Engineer: The target is a DUF2158 domain-containing protein from unclassified Rhodospirillales: MAKEKIQVGDRFITVSGYPTTWIVEREIHSPTVAPHFQLSQEGQPSRIKTLSESVLLDGNQYKRVPGPASAAA

The starting antibody Fv, numbered sequentially along each chain, is: VH: QVQLQQSGPELVRPGVSVKISCKGSGHSSKNNSMHWVRQSHVKSLEWIGVIIPAVDFINYNQRFKGKATMTVDKSSSTAYLELARLTSEDSAIYYCSRFEAREGEPYNYWGQGTTLTVSS VL: DIMLTQSPLSLPVSLGDQASISCRSSQGLLNSDGDDELEWYLQKPGQSPKLLIYKASNRYSGVPDRFSGSGSGTDFILKISRVEAEDLGVYYCFQGVKYPYTFGGGTKLEIK

This is the structural model for those sequences.
Amino acid sequence: MAKEKIQVGDRFITVSGYPTTWIVEREIHSPTVAPHFQLSQEGQPSRIKTLSESVLLDGNQYKRVPGPASAAA
Amino acid sequence: QVQLQQSGPELVRPGVSVKISCKGSGHSSKNNSMHWVRQSHVKSLEWIGVIIPAVDFINYNQRFKGKATMTVDKSSSTAYLELARLTSEDSAIYYCSRFEAREGEPYNYWGQGTTLTVSS
Amino acid sequence: DIMLTQSPLSLPVSLGDQASISCRSSQGLLNSDGDDELEWYLQKPGQSPKLLIYKASNRYSGVPDRFSGSGSGTDFILKISRVEAEDLGVYYCFQGVKYPYTFGGGTKLEIK
Repeated sequence: MAKEKIQVGDRFITVSGYPTTWIVEREIHSPTVAPHFQLSQEGQPSRIKTLSESVLLDGNQYKRVPGPASAAA
Repeated sequence: QVQLQQSGPELVRPGVSVKISCKGSGHSSKNNSMHWVRQSHVKSLEWIGVIIPAVDFINYNQRFKGKATMTVDKSSSTAYLELARLTSEDSAIYYCSRFEAREGEPYNYWGQGTTLTVSS
Repeated sequence: DIMLTQSPLSLPVSLGDQASISCRSSQGLLNSDGDDELEWYLQKPGQSPKLLIYKASNRYSGVPDRFSGSGSGTDFILKISRVEAEDLGVYYCFQGVKYPYTFGGGTKLEIK
């Protein structure tokens, strides 16, 4: 279940290619489109991409790394 | 120095299972991903699958579903490949490998290979 | 599956020759980051494969500058400007853009 909203600091790993860690830097709101997020590559903050909420959550290209609270459970 | 050490060669009869290990040491990759590849004289290099424990992700090449099972023991940094219902067609060298992007060049390290011979 | 077709299958050379090895994919290899996920490996007898070129054109650490990769889309080439004895073995291309990941059939670089 994708109940937890995507937050700044969340990490996603590319699963459709060379595994690469991406960190959510900010949410981009628009009244006309679904939520989007700007991410930076871990270790290379100048490498930035913008992805929709649906691309990040559907699991075909990216998987969310569990946060500290869920790891502690 | 990242190193991948695989278990030794196996000679087994048809119909049994075997479990090959791959232990990582040195500076670990950020994603802890592990790929498995086999090499035979007939088909050369074939990708078996990938396991990414950090996100509980596994993808098998369809050709090896039901044949291969990949697992990881995070506490020992050891990945395993289990091969079931072995036939002579499973005879090959099996490699573990880390393919992982990073800043600059990727992590790309291969184990030494484990030779599996399935004979009657 | 993405098919990678290498040519030639065997490439006899004399030491000091230039060598060119082709890899053609059945579909494009650009990933979502805009990089061609095409790699070149050399496997010497009794050894595991060793990475030479990543993302079509970048040399891996320790790879001599006589190795170069080029190409994009579906057509890729590995060149060796002056073949040395240590370059002999089997060369494989590899794609990491779409599951299942696949290798080319190999090109054996050998002495005439």

Analyst: Every structure and binding outcome here is predicted by computer rather than measured.

Engineer: What does VL p.Gly96Asn do in CDR-L3?

Analyst: Predicted affinity is far higher. The starting design has no reliable placement on the target, whereas this variant settles with VL Asn96 against target loop residue Gly17. Replacing a flexible glycine may steady CDR-L3, though there are no earlier contacts to compare. This becomes the parent.

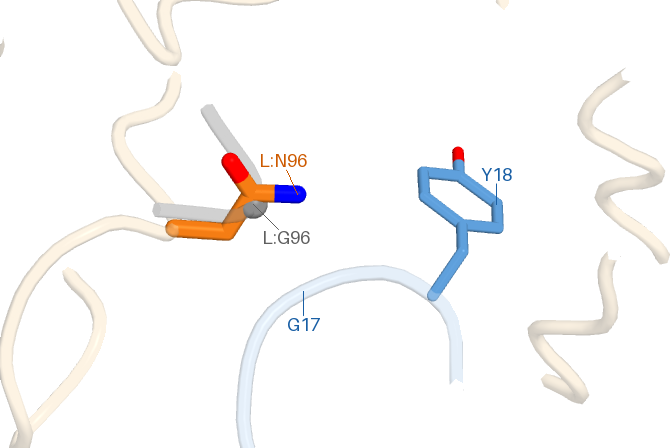
VL p.Gly96Asn beside target Gly17 and Tyr18, with the old side chain gray, the new one orange and target residues blue. In every panel, a dashed line is a polar contact in that particular model; the text goes by what most predictions agree on, which may be fewer bonds.

Engineer: How about VH p.Val55Gln in CDR-H2 with VH p.Ala101Gln in CDR-H3?

Analyst: The pair is expected to hurt, so the parent stays. VH Val55 lies against target Ile13, Lys63 and Val65. Glutamine keeps Ile13 and hydrogen-bonds to Arg11, but leaves Lys63 and Val65. VH Gln101 presses on target Tyr18 and Thr20, which alanine only grazes. The Fv also shifts, pulling VH Ile52 and Phe57 off target Val15, and that lost hydrophobic packing may outweigh the gains.

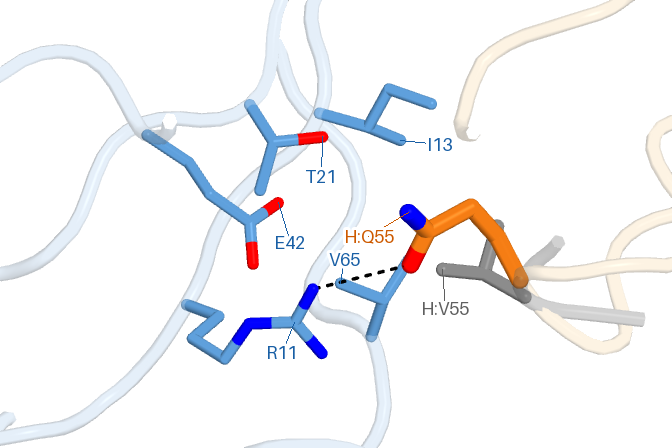
VH p.Val55Gln near target Arg11, Ile13 and Val65, with the old binder overlaid on the new pose.

Engineer: And VH p.Val55Gln paired with VH p.Pro106Asp in CDR-H3?

Analyst: This scores below the parent and is dropped. VH Gln55 keeps target Ile13 and Val65, but trades packing on Lys63 for a backbone hydrogen bond. VH Asp106 rests on target Tyr18 as proline does. Both setbacks share Gln55, suggesting that a long polar side chain suits this greasy patch poorly, although it is never tested alone.

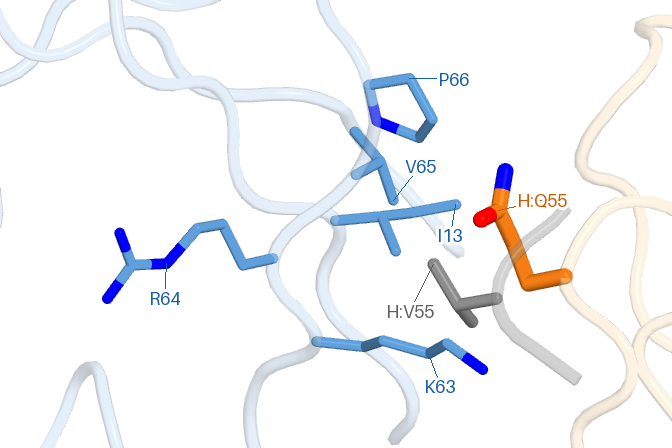
VH p.Val55Gln near target Ile13, Lys63 and Val65.

Engineer: What about combining VH p.Asn32Tyr in CDR-H1, p.Asp56Gly in CDR-H2, and p.Ala101Gln and p.Glu103Gly in CDR-H3?

Analyst: Predicted binding is improved, and all four carry forward. VH Gln101 reaches target Thr20 more firmly than alanine, while VH Gly103 loses glutamate's backbone hydrogen bond to target Gln44. VH 32 still just brushes target Pro19, and VH 56 has no lasting contact either way. The extra packing might contribute, but no substitution can be credited individually.

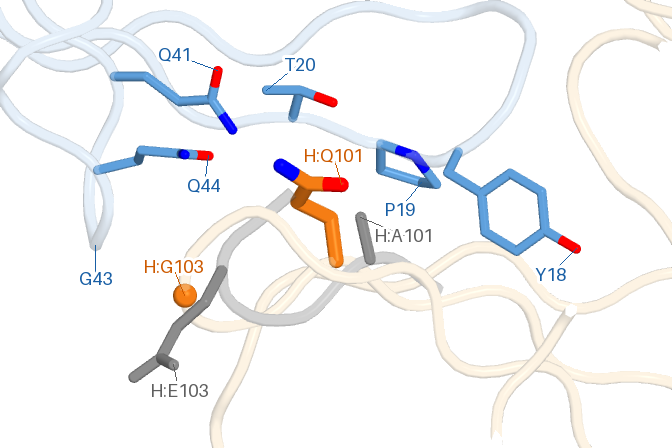
VH p.Ala101Gln and p.Glu103Gly near target Thr20, Gln41 and Gln44.

Engineer: How do VH p.Phe99Arg and p.Gly103His, both in CDR-H3, fare?

Analyst: They are predicted to diminish binding and are left behind. VH His103 firms up a faint contact, meeting target Gly43 and bonding to Gln44 through its backbone. VH Arg99 lies on target Tyr18 as phenylalanine does, but VH Asn108 loses its hydrogen bond and packing there. Swapping a hydrophobic ring for a charge plausibly disturbs the fit around that tyrosine.

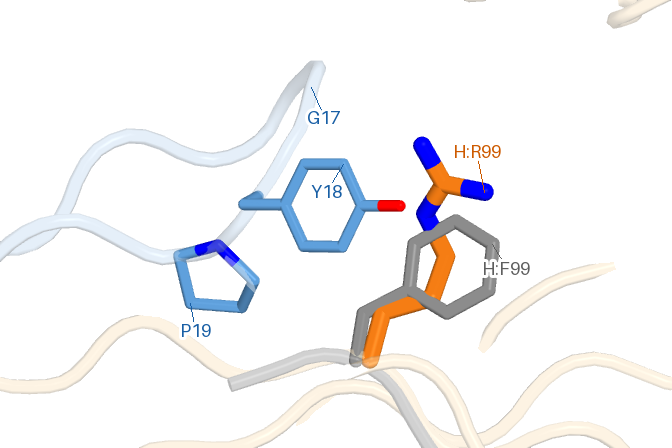
VH p.Phe99Arg beside target Gly17, Tyr18 and Pro19.

Engineer: What happens with VH p.Asn31Val in CDR-H1 plus VH p.Pro106Asp?

Analyst: This variant is expected to help and becomes the parent. VH Asn31 touches target Ile13 and hydrogen-bonds to Thr21. Valine gives up that bond but nestles against both Ile13 and Pro19, a good chemical match for a small hydrophobic residue. VH 106 stays on target Tyr18, while VL Asn96 loses its packing on target Gly17. Valine is a plausible cause, but aspartate may share the credit.

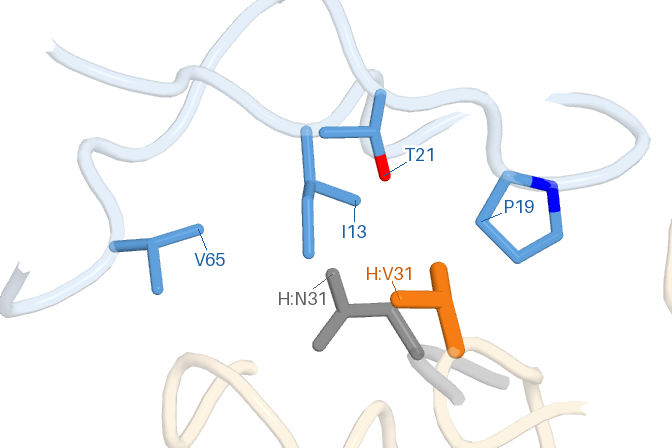
VH p.Asn31Val near target Ile13, Pro19 and Thr21.

Engineer: What of VH p.Gly103Glu with VL p.Ser32Ile in CDR-L1?

Analyst: Predicted binding is essentially unchanged, so neither is kept. In this parent, VH Gly103 bonds to target Gln44 through its backbone, and glutamate does the same. VL Ser32 skims target Lys49, whereas isoleucine leans on Tyr62, and VL Asn96 regains its packing on target Gly17. These additions bring no evident net benefit.

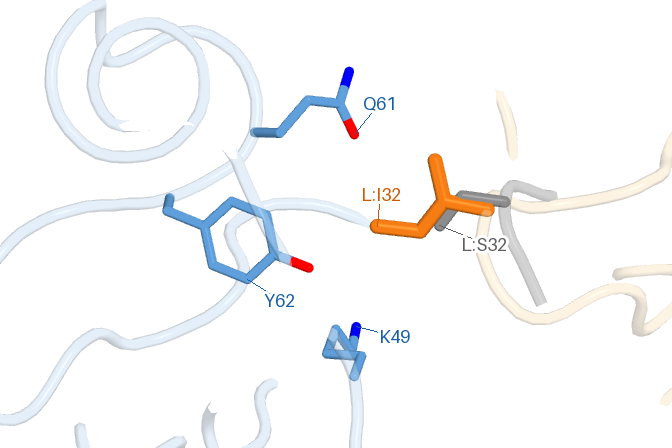
VL p.Ser32Ile near target Lys49, Gln61 and Tyr62.

Engineer: And VH p.Tyr107Trp in CDR-H3?

Analyst: It scores level with the parent, which stays. Both rings only graze target Tyr18, so the larger one seems to add no useful surface.

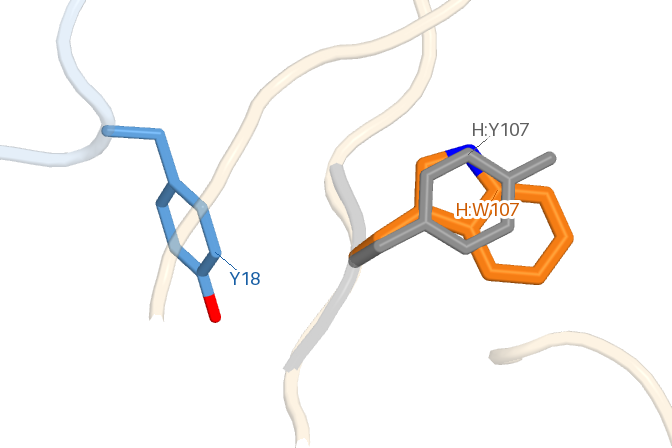
VH p.Tyr107Trp near target Tyr18.

Engineer: What does VH p.Tyr32Pro do?

Analyst: Predicted binding is sharply reduced, and tyrosine stays. Either residue makes only glancing contact with target Pro19, so contacts don't explain the drop. Proline restricts the backbone and removes an amide hydrogen, which could distort CDR-H1 right beside VH Val31.

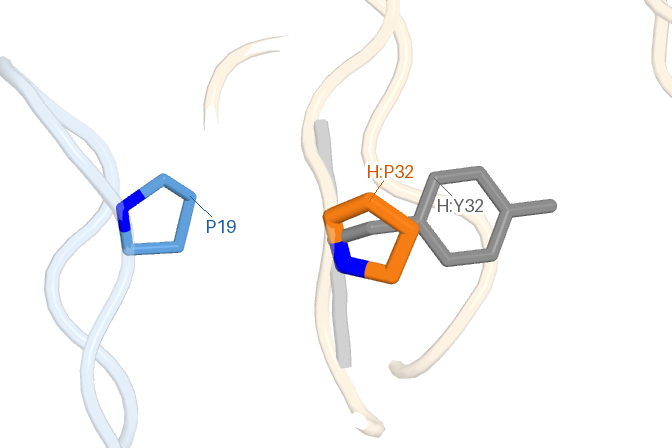
VH p.Tyr32Pro near target Pro19.

Engineer: How about VH p.Gly103Asn with VH p.Asp106Gln?

Analyst: Predicted affinity is about the same, and the parent is retained. VH Asn103 loses the backbone bond to target Gln44, and VH Gln101 loses a hydrogen bond to target Gln41, so these bonds appear dispensable. VH Gln106 sits on target Tyr18 like aspartate, suggesting that a negative charge is unnecessary there.

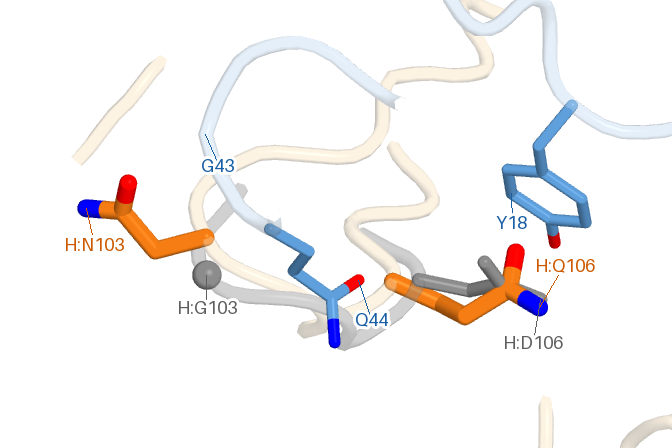
VH p.Asp106Gln and p.Gly103Asn near target Tyr18, Gly43 and Gln44.

Engineer: What about VH p.Val55Ala?

Analyst: It is predicted to make little difference, so valine remains. Alanine keeps target Ile13 and Lys63 but falls short of Val65, while VH Ile52 picks up target Pro19. Taken with the glutamine variants, this suggests that being small and nonpolar matters more than filling the whole patch.

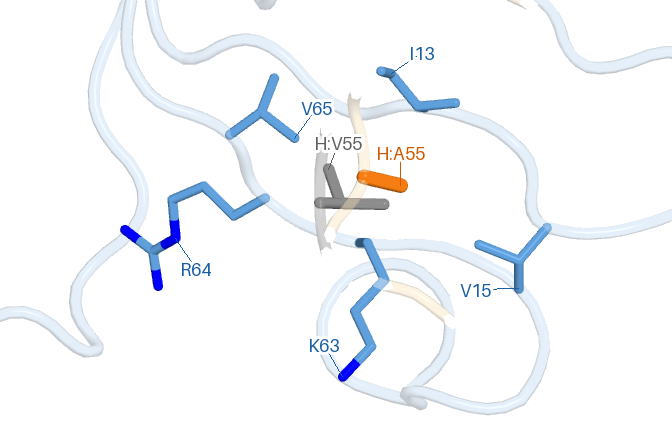
VH p.Val55Ala near target Ile13, Lys63 and Val65.

Engineer: And VH p.Tyr32Phe?

Analyst: Predicted binding holds steady, and the parent is unchanged. Phenylalanine brushes target Pro19 just as tyrosine does. The hydroxyl looks expendable, consistent with this position shaping the loop more than gripping the target.

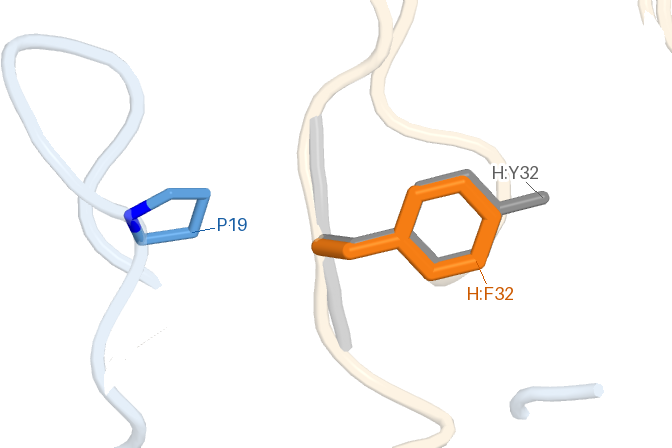
VH p.Tyr32Phe near target Pro19.

Engineer: How does VH p.Val31Phe fare?

Analyst: It scores far below the parent and is discarded. Valine's contacts with target Ile13 and Pro19 vanish, and phenylalanine finds no stable replacement, although VL Asn96 regains packing on target Gly17. The ring is probably too bulky for a space that accommodates valine or asparagine.

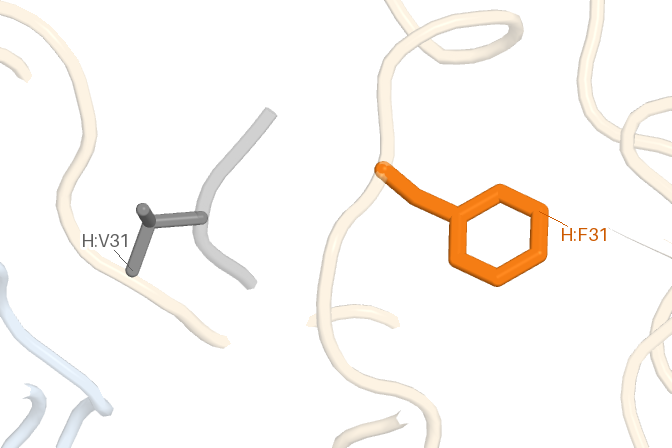
VH p.Val31Phe with the old binder overlaid on the new pose and no target residue close enough to draw.

Engineer: What does VH p.Gln101Glu change?

Analyst: Predicted affinity is similar, so glutamine stays. Glutamate has nearly the same shape, preserves the packing on target Thr20 and the hydrogen bond to Gln41, and adds a bond to Gln44. VH Ile52 also gains target Pro19. The cost of stripping water from a charged group may cancel these gains.

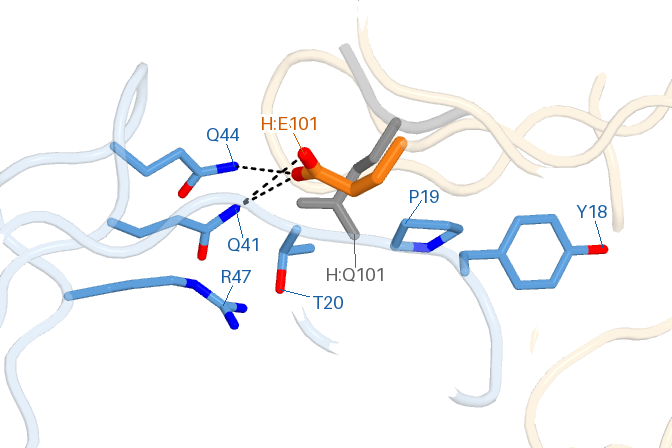
VH p.Gln101Glu near target Thr20, Gln41 and Gln44.

Engineer: What about VL p.Asp33Gln in CDR-L1 with VL p.Val97Leu in CDR-L3?

Analyst: Predicted binding is much the same, and neither carries forward. VL Asp33 forms a salt bridge with target Lys49, which neutral glutamine hardly reaches. VL 97 only skims target Ser16 as either valine or leucine. The salt bridge seems to contribute little, unless leucine masks its loss.

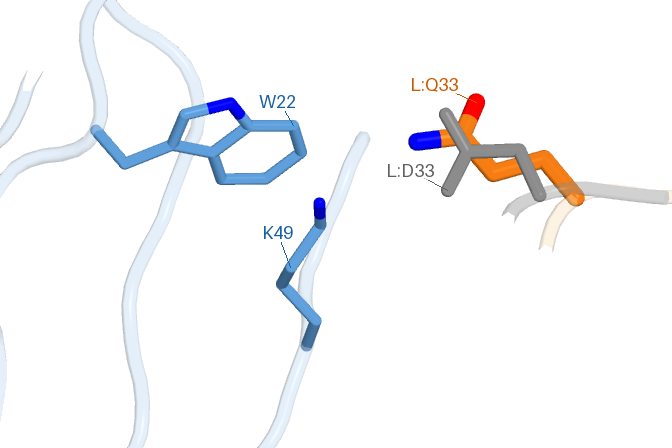
VL p.Asp33Gln near target Trp22 and Lys49.

Engineer: Which design comes out best overall?

Analyst: The standing parent, with VL p.Gly96Asn and VH p.Asn31Val, p.Asn32Tyr, p.Asp56Gly, p.Ala101Gln, p.Glu103Gly and p.Pro106Asp. Its predicted binding is far better than the starting design's, and its interface is confidently modelled.

Its sequence is: VH: QVQLQQSGPELVRPGVSVKISCKGSGHSSKVYSMHWVRQSHVKSLEWIGVIIPAVGFINYNQRFKGKATMTVDKSSSTAYLELARLTSEDSAIYYCSRFEQRGGEDYNYWGQGTTLTVSS VL: DIMLTQSPLSLPVSLGDQASISCRSSQGLLNSDGDDELEWYLQKPGQSPKLLIYKASNRYSGVPDRFSGSGSGTDFILKISRVEAEDLGVYYCFQNVKYPYTFGGGTKLEIK

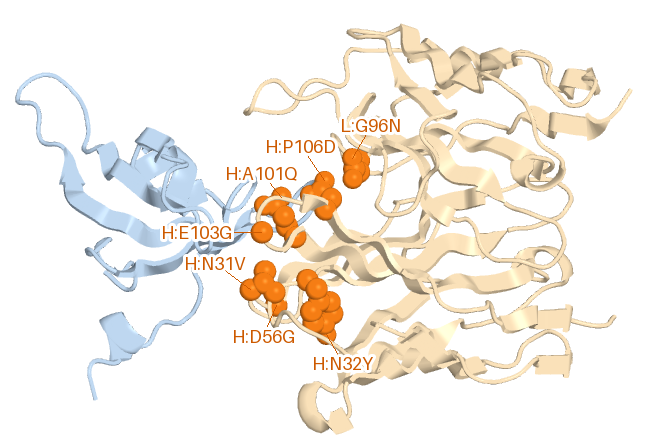
The whole final complex, with the target pale blue, the binder pale orange and side chains that differ from the start as orange spheres.

Engineer: So what does this target want from a binder?

Analyst: The predictions favor enclosing its loop from Val15 to Pro19. Target Tyr18 is surrounded by VH Phe99, Asp106 and Asn108 and VL Glu39, with the last two supplying hydrogen bonds. VL Tyr99 and Tyr101 bond to the target backbone at Val15 and Gly17, respectively. VL Asn96, the largest gain, meets Gly17 backbone to backbone.

Alongside, the predictions favor well-fitted hydrophobic residues: valine at VH 31 against target Ile13 and Pro19, valine or alanine at VH 55 against Ile13 and Lys63, and VH Ile52 and Phe57 over Val15. Glutamine or glutamate suits VH 101, beside target Thr20 and Gln41, and either tyrosine or phenylalanine serves at VH 32. VH 103 and 106 appear tolerant, and extra peripheral contacts offer little.

The clearest things to avoid are a bulky ring at VH 31 and proline at VH 32. Glutamine at VH 55 and arginine at VH 99 also look unfavorable, though that evidence comes only from paired substitutions.